# Side-chain substitutions in a minibinder against a bacterial sigma factor

The site on this bacterial RNA polymerase sigma factor poses a mixed chemical problem: its helices present aromatic and aliphatic side chains among glutamates, glutamines and lysines. A binder has to cover the nonpolar surface while leaving the polar groups paired or in water. All structures here are computed, and each outcome reflects a model's assessment of the interface, not a measurement.

Target sequence: MEFEKIYQLYFREVFLYVRSLTPDEVTAEEIAQETFVKALKSLNQFDGRKDIRAWLFTIAKNTYFSYCRRKKHDADWTEYENIVDVGVHFAENLVNEEKAFLIHKFLHNMEEPYKEVFNLRVFGELSYEKIGTLFQKSSGWARVTFYRAKKKIEEYMEEQGYE

Starting binder, 87 residues: SPPMTPADLTRELQALYDDALATINASEASEDLRERARRFLAFFLEQFEGEYLDGEGRAIVTDSDALHRIAARFAVFTGFLKRLVLI

The binder's second helix faces target Phe3, Tyr7 and Leu40, and its third runs along the target from Glu29 to Lys41. Each step alters the binder and is compared with the parent, the best design up to that point.

## 1. R73H

With R73H, in the third helix, the modelled interface deteriorates sharply. Binder Arg73 lies against target Glu29 and forms a salt bridge with it, whereas the variant cannot be placed reliably on the target. Histidine is shorter and mostly neutral, so it probably lacks both the reach and the charge for this pairing.

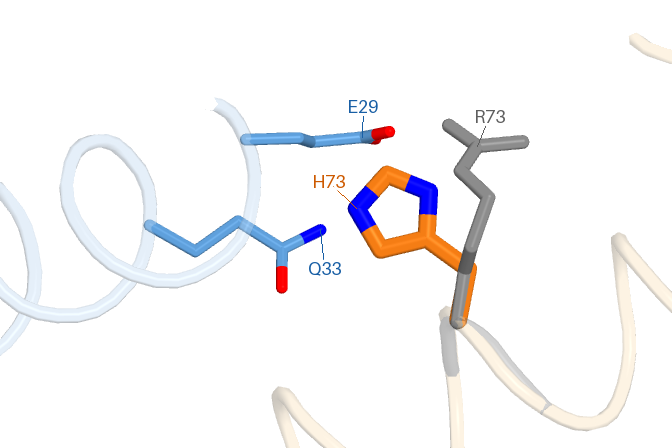
R73H laid onto the parent's pose, with the old side chain in gray, the new one in orange, and target Glu29 and Gln33 in blue. Here and below, any dashes link polar atoms that lie close in one sampled model; the discussion ignores those that don't recur across predictions.

## 2. I87D

I87D, at the binder's C-terminus, is favored by the calculation and is carried forward. Both isoleucine and aspartate only graze target Lys41, but binder Arg83 gains a salt bridge with target Glu34. The benefit may therefore be indirect, and a charged residue may also suit this loosely engaged loop position better than a nonpolar one.

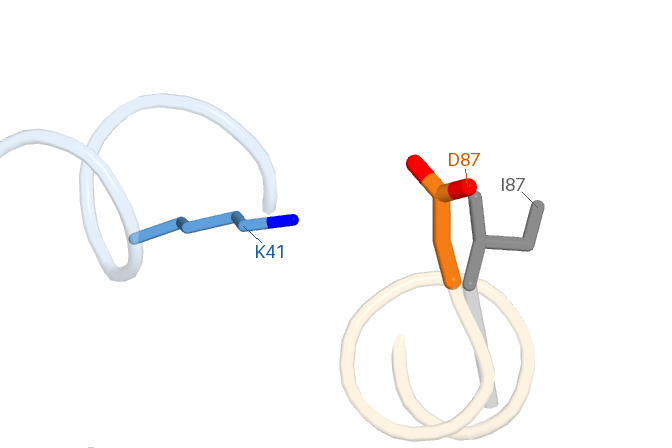
I87D beside target Lys41.

## 3. F40L

The calculation strongly disfavors F40L, in the second helix. In the parent, binder Phe40 nestles among target Phe3, Tyr7, Phe36 and Leu40; with leucine, no dependable arrangement of the complex emerges. Leucine is also hydrophobic, which suggests that this cluster calls for the size and flat face of a ring.

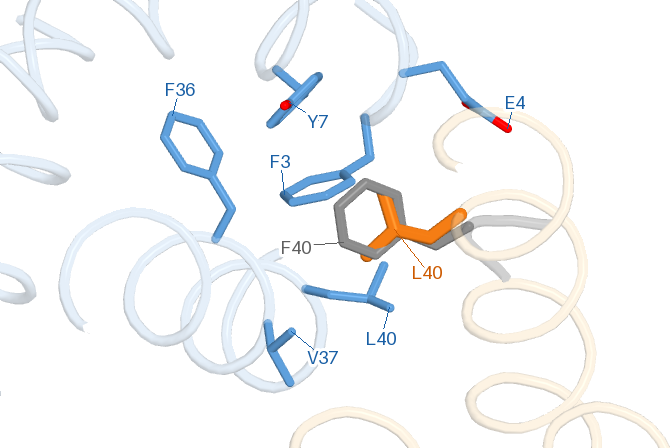
F40L with target Phe3, Tyr7, Phe36 and Leu40.

## 4. F77T

The modelled interface deteriorates with F77T, in the third helix. Binder Phe77 rests on target Val37, while threonine instead hydrogen-bonds to target Gln33. Binder Leu81 now meets target Val37, and binder Phe80 loses its contact with target Glu30. The new hydrogen bond apparently does not repay the loss of a large nonpolar surface.

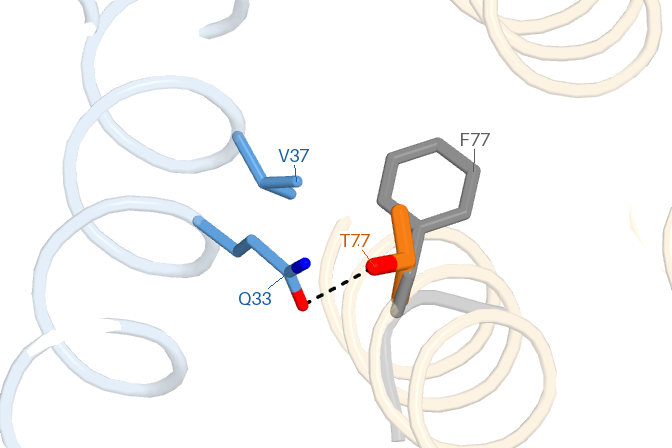
F77T between target Gln33 and Val37.

## 5. L33V and F40D

Together, the second-helix substitutions L33V and F40D are strongly disfavored. Binder Leu33 lies against target Lys41 and binder Phe40 occupies the aromatic cluster, but the variant's position on the target is too uncertain to assign contacts. A carboxylate in nonpolar surroundings is a plausible cause, although this step does not separate the two substitutions.

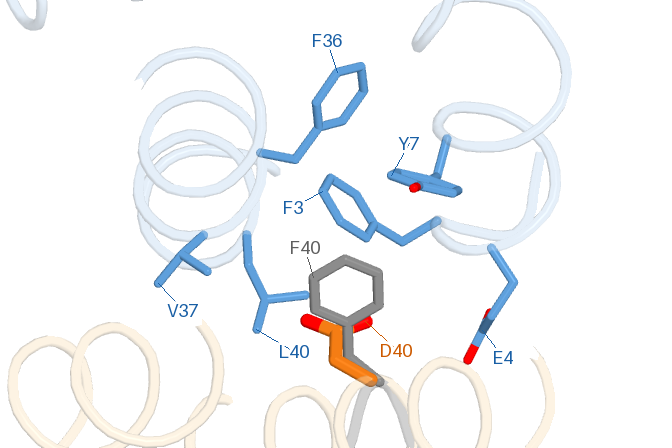
F40D laid onto the parent's pose, near target Phe3, Glu4, Tyr7 and Leu40.

## 6. L84A

L84A, late in the third helix, greatly improves the modelled interface and joins I87D in the parent. Binder Leu84 presses against target Val37, Leu40 and Lys41, whereas alanine only brushes Val37 and Lys41. Binder Leu33 also gains contact with target Leu40. Leucine may fit awkwardly here, but the contacts alone do not explain so large a gain.

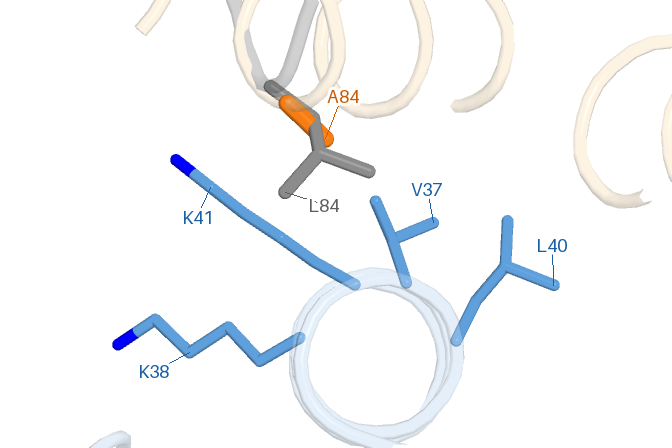
L84A facing target Val37, Lys38, Leu40 and Lys41.

## 7. L81V

L81V, also in the third helix, is disfavored. Binder Leu81 makes glancing contact with target Val37 and Leu40, and valine retains only the touch on Val37. So small a change explains little; valine's lower helix propensity or altered packing within the binder may contribute.

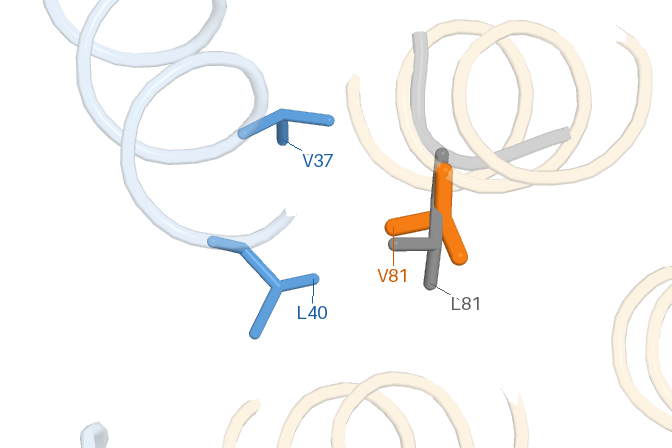
L81V near target Val37 and Leu40.

## 8. V76Y

A large deterioration follows V76Y, in the third helix. Both the binder's valine and its replacement lie against target Glu30, so the contacts offer no clear explanation. One possibility is that the much larger ring is hard to accommodate where the binder and target helices meet.

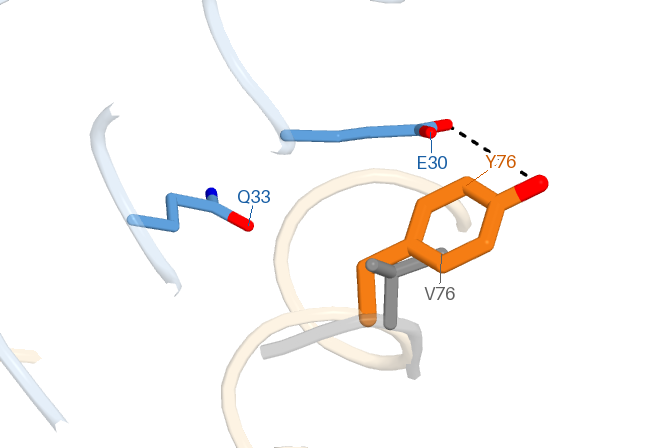
V76Y alongside target Glu30 and Gln33.

## 9. F43I

F43I, in the second helix, is heavily disfavored by the calculation. Binder Phe43 spans target Glu4, Tyr7 and Gln8, but isoleucine reaches only Glu4. Elsewhere, binder Asp32 and Gln47 gain hydrogen bonds to target Asn44 and Tyr7, respectively, and binder Arg39 settles against target Glu4. These additions seem unable to replace the ring's broad coverage of the target helix.

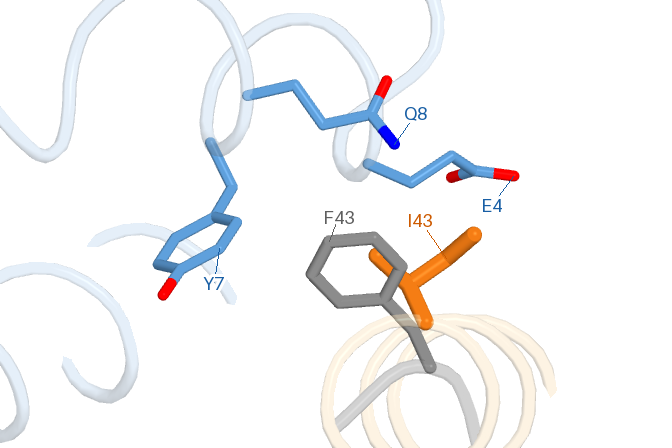
F43I with target Glu4, Tyr7 and Gln8.

## 10. N25D and A84L

When N25D is combined with A84L, the modelled interface deteriorates greatly. Binder position 25, in the first helix, has no persistent target contact in either form. Restored Leu84 again meets target Val37, Leu40 and Lys41; binder Phe40 gains target Phe36, while binder Leu33 loses target Leu40. Step 6 points to leucine as the likely cause, though an effect of N25D cannot be excluded.

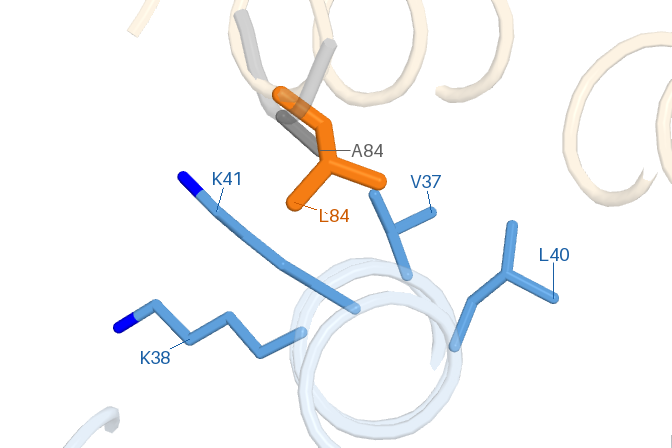
A84L facing target Val37, Lys38, Leu40 and Lys41.

## 11. F40I

F40I is strongly disfavored. The parent's Phe40 sits against target Phe3, Tyr7 and Leu40, and with isoleucine the model finds no convincing placement for the binder. The agreement with F40L strengthens the inference that an aliphatic side chain cannot stand in for this ring.

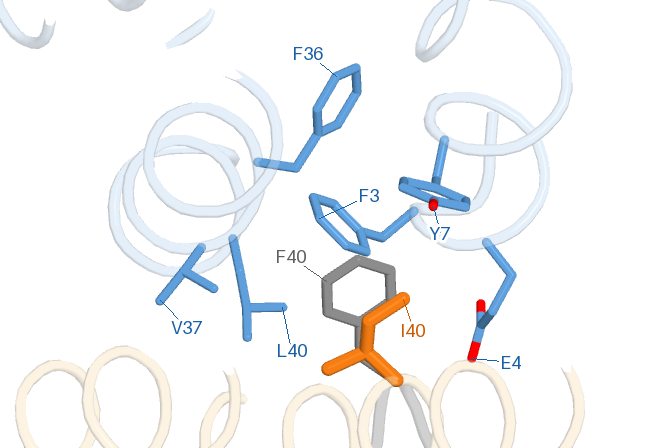
F40I among target Phe3, Tyr7, Phe36 and Leu40.

## 12. A84Y

A84Y leaves the modelled interface about as good as before, and the parent keeps alanine. In place of alanine's light touch on target Val37 and Lys41, tyrosine lies against target Glu34, Val37 and Lys38 and hydrogen-bonds to Glu34. The position evidently tolerates a large residue, but the added contacts bring no clear advantage.

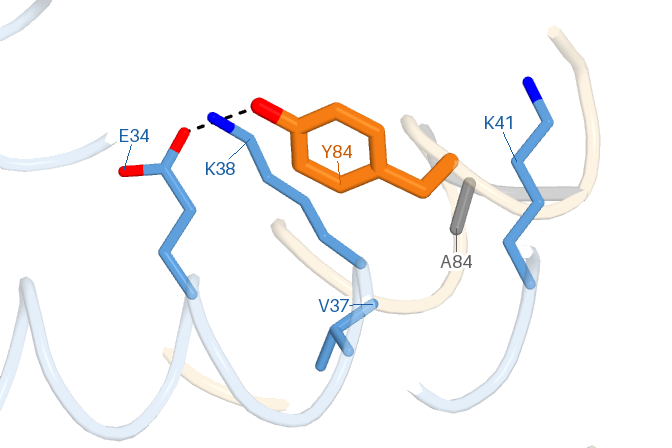
A84Y with target Glu34, Val37, Lys38 and Lys41.

## 13. F43Q

The modelled interface deteriorates severely with F43Q. Glutamine only skims target Glu4, Tyr7 and Gln8, all of which binder Phe43 covers closely, although binder Arg39 gains contact with Glu4. Since both a polar and a branched nonpolar replacement fare badly, the broad aromatic surface is probably what matters.

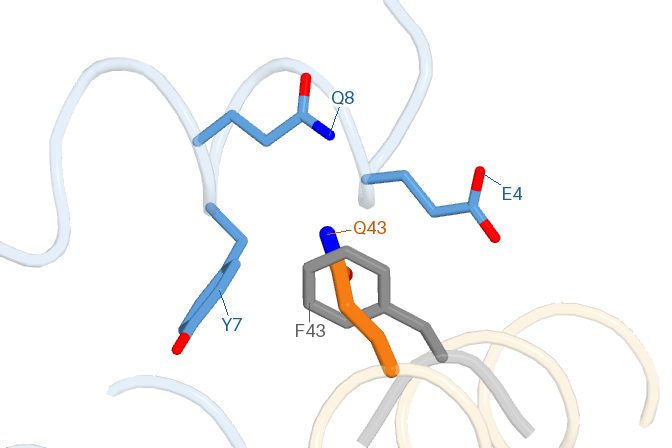
F43Q beside target Glu4, Tyr7 and Gln8.

## 14. A84M

The calculation is essentially indifferent to A84M, so alanine stays. Methionine fills out the contact with target Val37, Leu40 and Lys41, and binder Leu33 loses target Leu40. Leucine gives the same pattern with a much poorer outcome, so neither bulk nor the Leu33 contact accounts for its penalty. Unbranched, flexible methionine may adapt where leucine's forked end cannot.

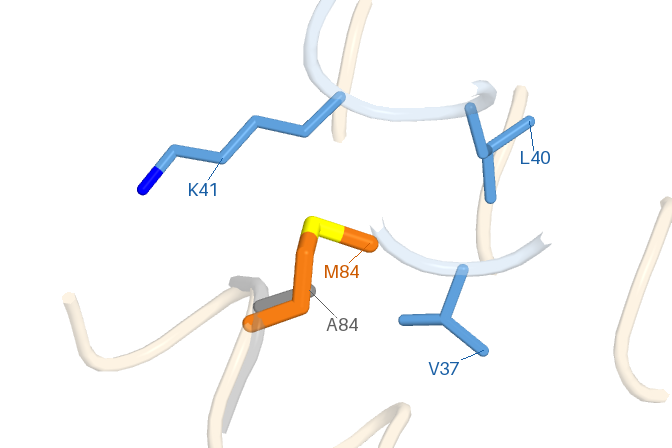
A84M against target Val37, Leu40 and Lys41.

## 15. A37S and F44L

With A37S and F44L, both in the second helix, the modelled interface improves, and this variant becomes the parent. Binder position 37 has only marginal contact with target Leu40 before and after. Binder Phe44 touches target Tyr7 and Gln33, while leucine keeps only Tyr7.

Binder Phe77 now reaches target Tyr7, and backbone hydrogen bonds link binder Phe40 to target Glu4 and binder Arg73 to target Gln33. Binder Leu33 loses target Leu40. The smaller residue at position 44 may let its neighbors settle closer, but neither substitution can be credited alone.

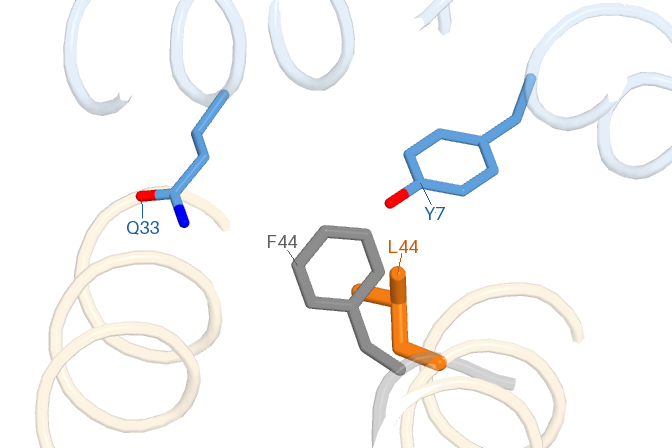
F44L with target Tyr7 and Gln33.

## 16. Q47L

Q47L, in the second helix, makes no appreciable difference and is not retained. Binder Gln47 grazes target Gln8, whereas leucine rests on target Tyr7. Binder Leu44 loses its own contact with that tyrosine, so one nonpolar contact appears simply to replace another.

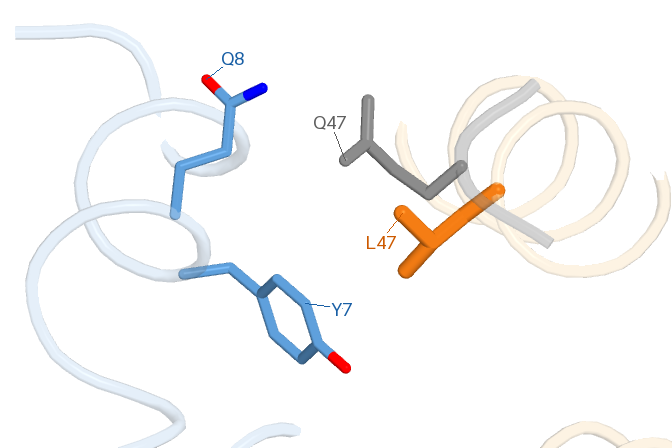
Q47L near target Tyr7 and Gln8.

## The best design and what the target wants

The best design comes from step 15 and carries A37S, F44L, L84A and I87D. Its interface is predicted with confidence, and the calculation strongly favors it over the start.

Final sequence: SPPMTPADLTRELQALYDDALATINASEASEDLRERSRRFLAFLLEQFEGEYLDGEGRAIVTDSDALHRIAARFAVFTGFLKRAVLD

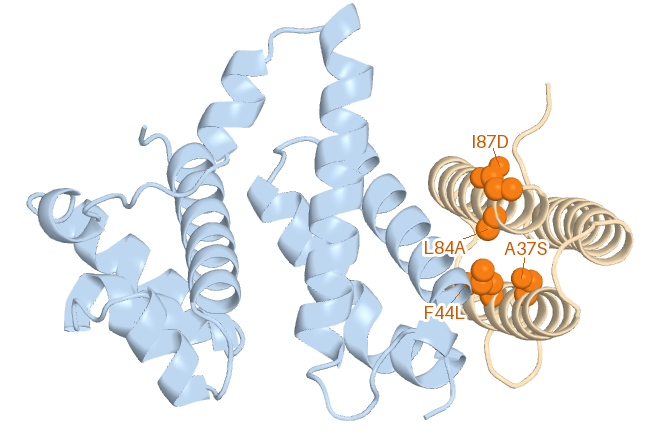
The final complex, with the target in pale blue, the binder in pale orange, and side chains that differ from the start as orange spheres.

The predictions favor an aromatic center on the binder: Phe40 against target Phe3, Tyr7 and Leu40; Phe43 across target Glu4, Tyr7 and Gln8; and Phe77 on target Tyr7, Gln33 and Val37. Binder Phe80 also covers the target from Glu30 to Val37, though it is never varied. Beside this center, they favor a long cation at binder position 73, opposite target Glu29, along with compact valine at 76 and leucine at 81. Aspartate suits the binder's terminus, and its Ser37 and Leu44 are favored as a pair.

On the binder, the predictions argue against aliphatic replacements for Phe40, isoleucine or glutamine at 43, histidine at 73, tyrosine at 76, threonine at 77 and valine at 81. Position 84 accepts alanine, methionine or tyrosine, but leucine is disfavored. Added contacts alone do not predict a better interface; the shape of the side chain that makes them appears to matter more.